Researcher: The target is the PTS system glucose-specific EIICBA component from Corynebacterium, possibly just one domain of it.

Target sequence: MSSKVQAPLAGAVIPMSEVKDEVFASGMVGAGVAVVPEATGTHTVVAPLDGTLQQVLPHAFIVLHESGAGVLVHVGIDTVELEGKGFEVHKAKGEAVRAGEPVVTIDAAAVSAAGYDLTCPVVAMQGTLGEVTSATQVNAGDTLYEVSA

Starting minibinder: RNFAKILYYIEFIFEFLKSVPPKSEEERELAEEALELAEKIIEKFENGEVNEEELEELADEFFKAYYELREAIKNR

Predicted starting complex, target first:
Amino acid sequence: MSSKVQAPLAGAVIPMSEVKDEVFASGMVGAGVAVVPEATGTHTVVAPLDGTLQQVLPHAFIVLHESGAGVLVHVGIDTVELEGKGFEVHKAKGEAVRAGEPVVTIDAAAVSAAGYDLTCPVVAMQGTLGEVTSATQVNAGDTLYEVSA
Amino acid sequence: RNFAKILYYIEFIFEFLKSVPPKSEEERELAEEALELAEKIIEKFENGEVNEEELEELADEFFKAYYELREAIKNR
């Protein structure tokens, strides 16, 4: 049985191998794709699938689906260094979510002006990737890939 | 190589694995191996025991165990 992993925000879709972070790019965290949002305004980052928020940080969260699939959304690259600056958190660890519910909001203009790459890896940390989108641009809620556990 | 950055990812995966129960003996063994390696790496780094070669070898073993766990889950 597979679940659809939805884009958590709008942007360009790039393969994981093109992410400018060798740990993501080499697949050491898991398989997936990344979404590159506009470097302007603010973006609300939503849950990519139903589940429980196993972890929530200002710049990253993991949704654990009842199937056992675990999907990480990492908001920007090296953004842990910001210590939450430029982010607003809307959910807590342990909360149940449905796909499309807001989890964090990023001030993309501020984070980009501080010199950070806004690329957002959407990683299956646990689970097998099925069909992956051929789209090069998505809106929040568009399917990125299927995952099964 | 920036080991602090690698450690960030190891800690992140460590916390994830602690919360996800294995469903087979193979998965349990691989998850336990990954968790033990992560704990060892984190402890050595926190204690200032920074032997770069040793830490890199442990990190390689950690990611290998994590990769094998993911493969075992795929084969359910």

Modeller: Every structure and every change in binding here is a prediction, not a measurement.

Researcher: What happens with F63L/K74R/R76E in the binder?

Modeller: This candidate ranks far worse than the starting design, which remains our template. Leucine at 63 still rests against the target's M28, but arginine at 74 only grazes target T128, where lysine packed. Glutamate at 76 finds no stable partner. The binder's Y9 also lets go of target D21, so the damage may extend beyond the mutated sites.

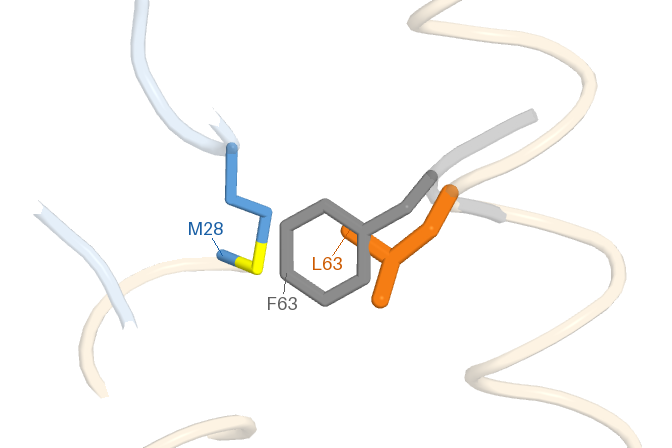
F63L beside target M28, with the old side chain in gray, the new one in orange and target residues in blue. The close-ups each come from a single predicted structure, whose polar contacts are dashed; a bond that most other predictions lack is treated as absent in the text.

Researcher: And I6M/R76Y?

Modeller: It scores far below the template. Methionine packs against target V23, which isoleucine hardly reached, while tyrosine at 76 makes no lasting contact. The binder's F12 and K74 lose their packing on target M125 and T128, but other contacts form, so the size of the drop is hard to explain.

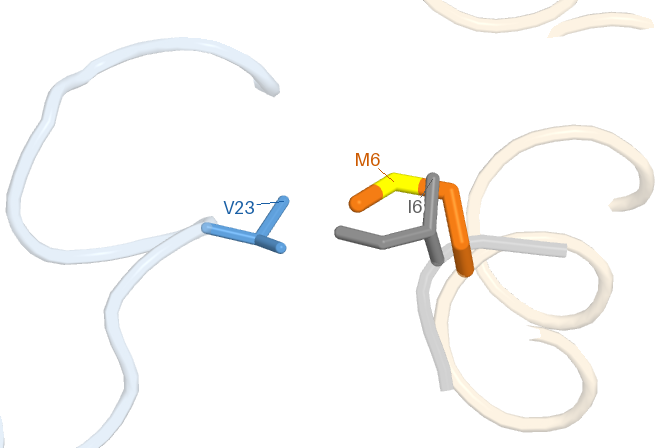
I6M beside target V23.

Researcher: What about K5F/Y8R, both in the first helix?

Modeller: The pair is predicted to diminish binding sharply. In the template, K5 forms salt bridges with the target's D21 and D78, while Y8 hydrogen-bonds to its H59 and H74 and leans on its V80. The candidate has no reliable docked position, so I can't describe new contacts. Losing the charge pairing, the ring or both could be responsible.

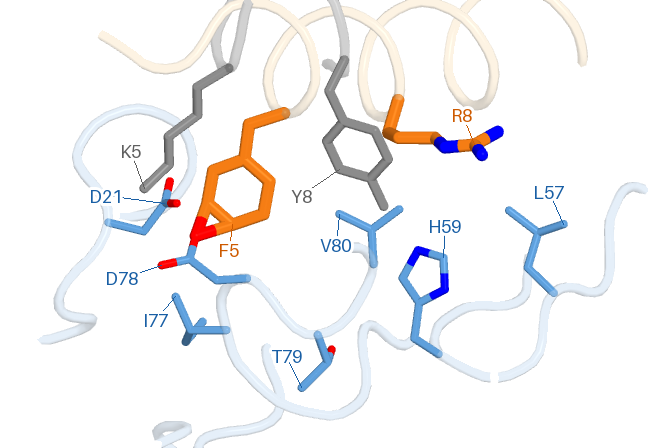
K5F/Y8R with target D21, H59, D78 and V80.

Researcher: How does Y9I/I73F fare?

Modeller: It comes out far behind in the prediction. The binder's Y9 hydrogen-bonds to target D21 and lies across V23, F24 and V29. Isoleucine is shorter, has no hydroxyl and merely brushes the last two. Phenylalanine at 73 keeps the contact with target Q126, which makes position 9 the likelier culprit.

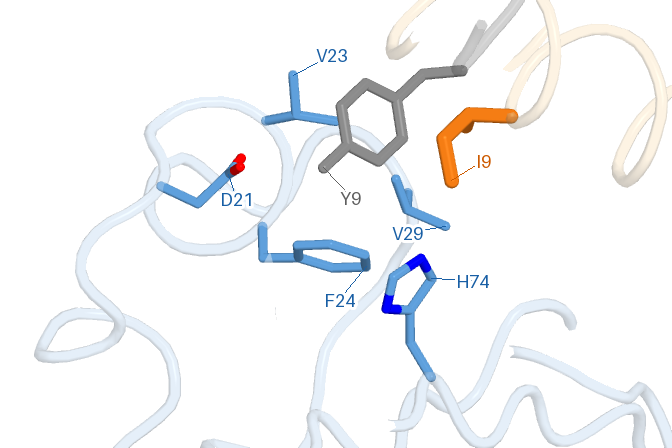
Y9I with target D21, V23, F24 and V29.

Researcher: What does I6F/Y66I/I73M do?

Modeller: It ranks worse. Phenylalanine at 6 gains packing on target V23, and methionine at 73 stays against target Q126. Isoleucine at 66, however, cannot make the tyrosine's hydrogen bonds to the backbone of target V29 and M125. The binder's R70 picks up backbone bonds nearby, apparently without making up the difference.

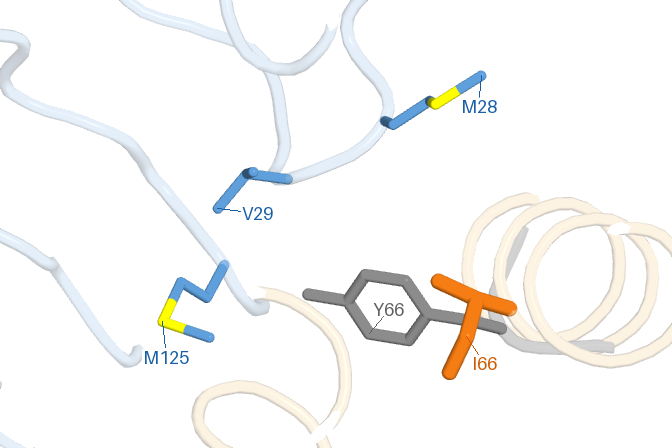
Y66I with target M28, V29 and M125.

Researcher: And R1K/F16I/Y66K?

Modeller: That candidate is inferior by the score. Lysine at 1 touches target E22 without arginine's salt bridge. Isoleucine at 16 keeps target G70 and M125 but trades I62 and Q126 for L64. Lysine at 66 gives up the tyrosine's backbone bonds and scarcely meets the target. Any of these could contribute.

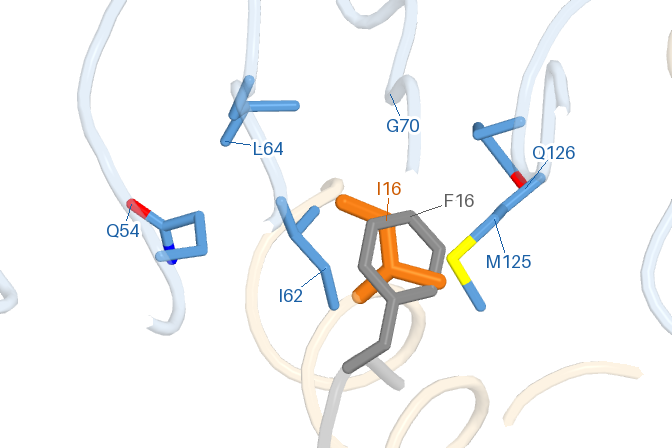
F16I with target I62, L64, G70, M125 and Q126.

Researcher: Where does I6K/F63Y/R76H land?

Modeller: Far below the template in the ranking. Lysine at 6 only skims target V23, as isoleucine did, tyrosine at 63 keeps the packing on target M28, and histidine at 76 holds nothing steadily. Such modest contact changes don't explain the result.

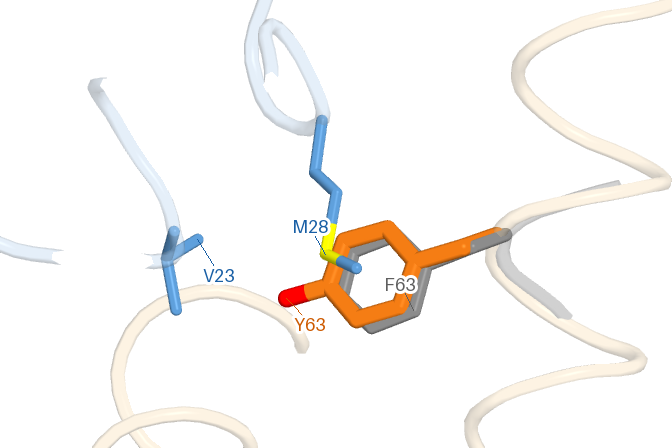
F63Y with target V23 and M28.

Researcher: What about F12L/Y67N?

Modeller: This one ranks better and becomes the template. Leucine at 12 keeps target I62 and L72, giving up phenylalanine's contacts with Q55, L57, A60 and M125. Asparagine at 67 hydrogen-bonds to the backbone of target M28, where tyrosine had no steady contact. The smaller hydrophobe may let the binder settle more comfortably, or the new bond may drive the gain; the pair doesn't separate them.

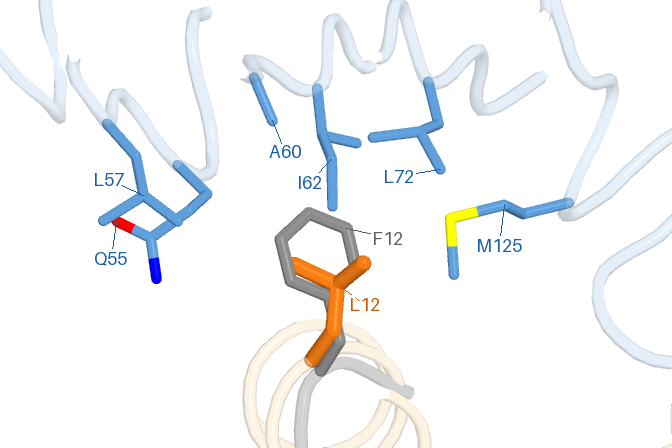
F12L with target Q55, L57, A60, I62, L72 and M125.

Researcher: On that template, what does K5R/Y8I/F63W give?

Modeller: It comes out behind in the prediction. Arginine at 5 preserves the salt bridges to target D21 and D78, and tryptophan at 63 spreads from target M28 onto V23 and V29. Isoleucine at 8 retains target V80 but cannot hydrogen-bond to H59 or H74, which I suspect is the main cost.

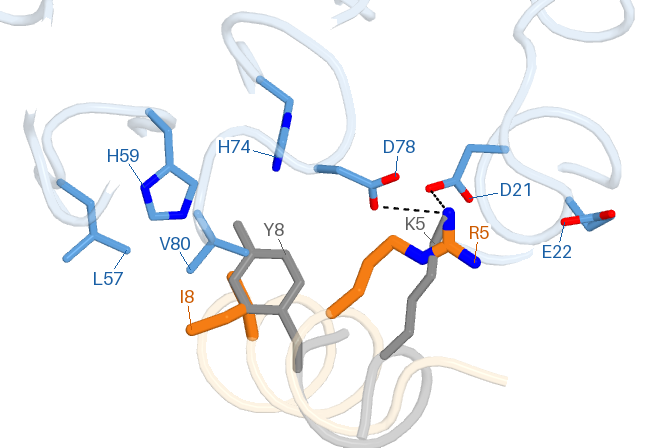
Y8I and K5R with target D21, H59, H74, D78 and V80.

Researcher: And Y8H/I13T/E54L?

Modeller: It scores about level with the template, so it isn't carried forward. Histidine, another polar ring, keeps the hydrogen bonds to target H59 and H74. Threonine at 13 still packs on target M125, and binder position 54 has no steady contact either way. Elsewhere, the binder's S19 loses its bond to target Q54.

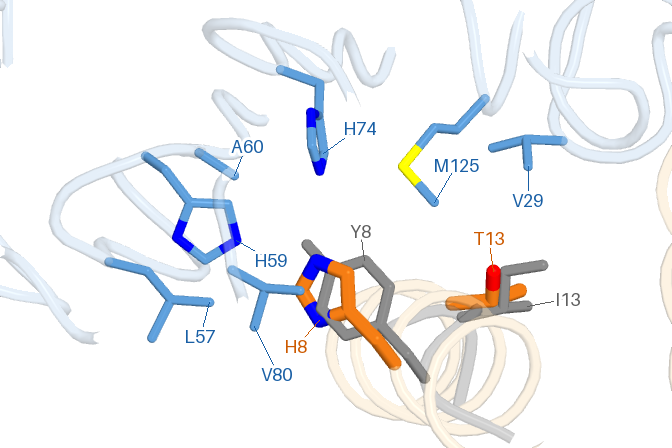
Y8H and I13T with target H59, H74, V80 and M125.

Researcher: How about Y8H/I42R/F62H?

Modeller: This combination is predicted to boost binding, and it becomes the template. Histidine at 8 again bonds to both target histidines, packing on H59 and V80. Binder positions 42 and 62 make no steady target contact before or after, though the binder's E15 and F63 gain packing on target Q55 and V23. The other mutations could act through the binder's fold, so Y8H alone can't take the credit.

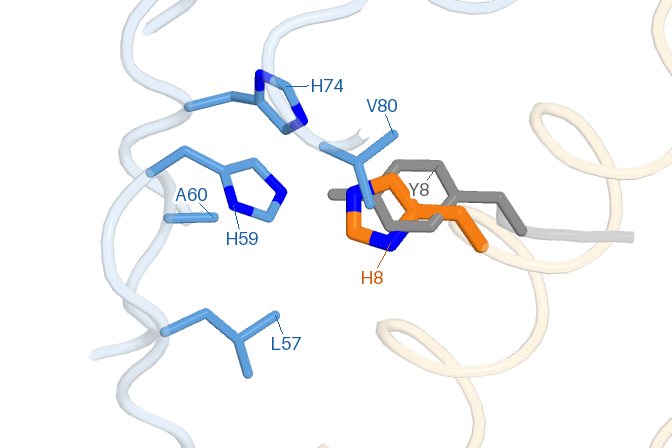
Y8H with target H59, H74 and V80.

Researcher: What happens with Y9L/F16Y/I73L?

Modeller: It ranks far worse. Tyrosine at 16 keeps phenylalanine's packing and adds hydrogen bonds to target Q126 and the G68 backbone, while leucine at 73 still meets Q126. Leucine at 9 packs on target V23 and F24 but loses D21, and the binder's H8 loses its bond to target H74. As with Y9I, the missing tyrosine is a plausible cause.

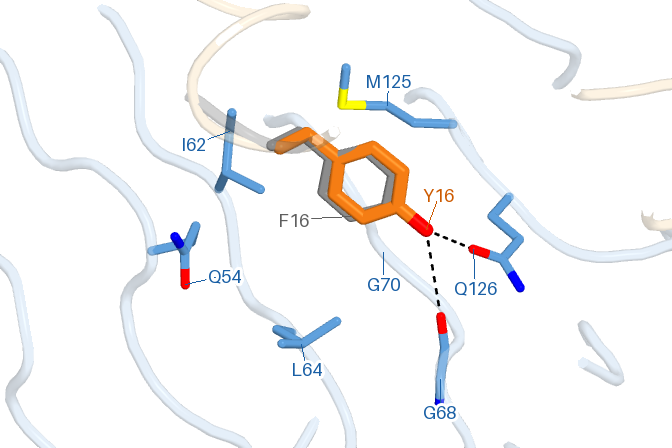
F16Y with target I62, G68, G70, M125 and Q126.

Researcher: And A4K/S19A?

Modeller: The ranking is essentially unchanged, and the template stays. Position 4 has no steady contact as either residue. Alanine at 19 keeps the packing on target Q54 but loses serine's hydrogen bond, while the binder's E15 gains a backbone bond to Q54. The serine hydroxyl seems dispensable here.

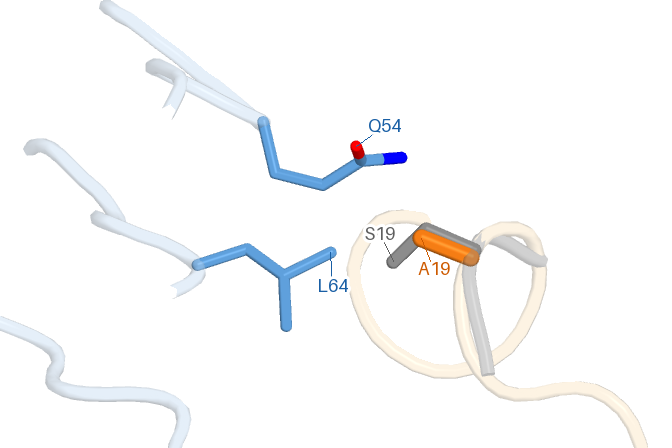
S19A with target Q54 and L64.

Researcher: What does E15W/S19H do?

Modeller: It scores below the template. Histidine at 19 maintains both the bond and the packing with target Q54. Tryptophan at 15 lies against target K93 but forfeits glutamate's salt bridge to it, along with the Q55 contact. That lysine may prefer an opposite charge to a large ring.

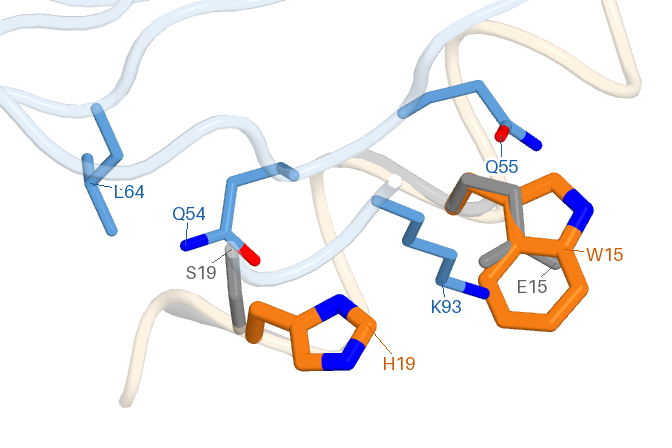
S19H and E15W with target Q54, Q55 and K93.

Researcher: And E15N/V20S/Y66F?

Modeller: By the score, it is inferior. Serine at 20 gains a hydrogen bond to target Q126, but neutral asparagine at 15 loses the salt bridge to target K93. Phenylalanine at 66 packs on target V29 and M125 yet has no hydroxyl to bond with their backbone. The binder's N67 also loses its bond to target M28. Lost polar contacts probably outweigh the gain.

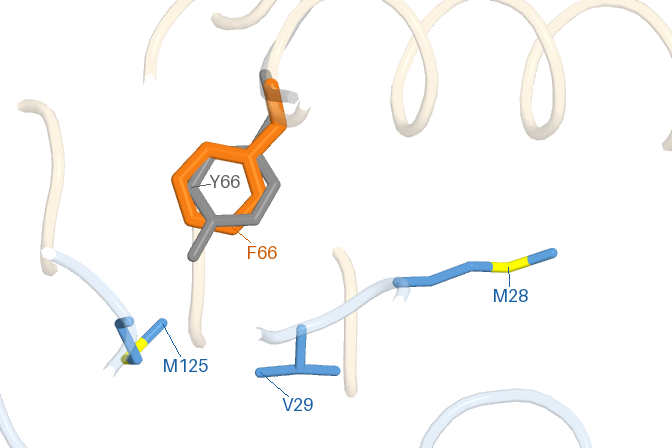
Y66F with target M28, V29 and M125.

Researcher: How does K5G/I13A compare?

Modeller: It falls far behind in the prediction. Glycine at 5 removes the salt bridges to target D21 and D78 and may also loosen the helix. Alanine at 13 hardly reaches target M125, which isoleucine and threonine both packed against, and the binder's Y66 loses its bond to that residue's backbone.

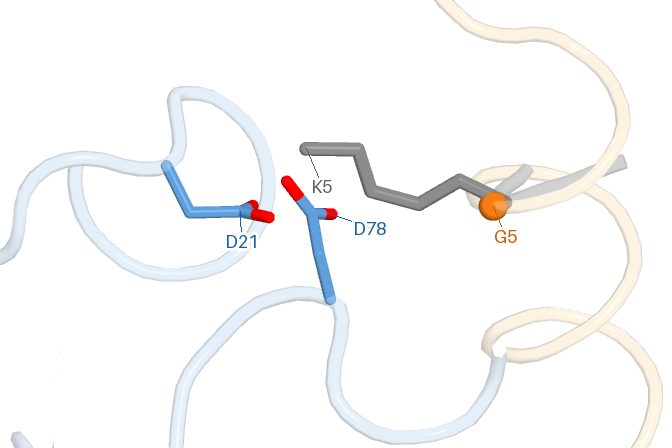
K5G with target D21 and D78.

Researcher: Which design ranks highest overall?

Modeller: The current template, carrying F12L/Y67N and Y8H/I42R/F62H. It ranks better than the start, and its interface is predicted with confidence.

Final sequence: RNFAKILHYIELIFEFLKSVPPKSEEERELAEEALELAEKIREKFENGEVNEEELEELADEHFKAYNELREAIKNR

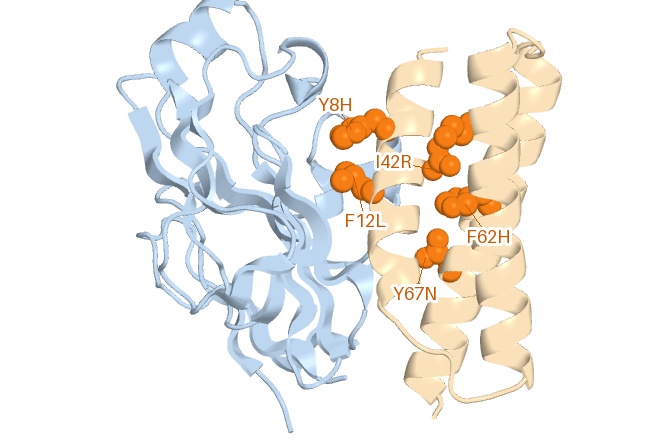
The final complex, with the target in pale blue, the binder in pale orange and side chains that differ from the start as orange spheres.

Researcher: What does this target want from a binder?

Modeller: Mutations came in groups, so each preference is an inference. On the binder's first helix, the predictions favor a positive residue at 5 for target D21 and D78, a hydrogen-bonding ring at 8 for target H59 and H74, and tyrosine at 9 for target D21, V23 and F24. They favor leucine at 12, isoleucine or perhaps threonine at 13 and phenylalanine at 16 over the target's hydrophobic I62, L72 and M125, with glutamate at 15 facing its K93.

On the third helix, they favor phenylalanine at 63 against target M28, with tyrosine at 66 and asparagine at 67 bonding to the target's backbone at M28, V29 and M125. They argue against removing the charges at 5 and 15, putting aliphatic residues at 8 or 9, or dropping the hydroxyl at 66. Extra packing or a new hydrogen bond does not reliably offset those losses.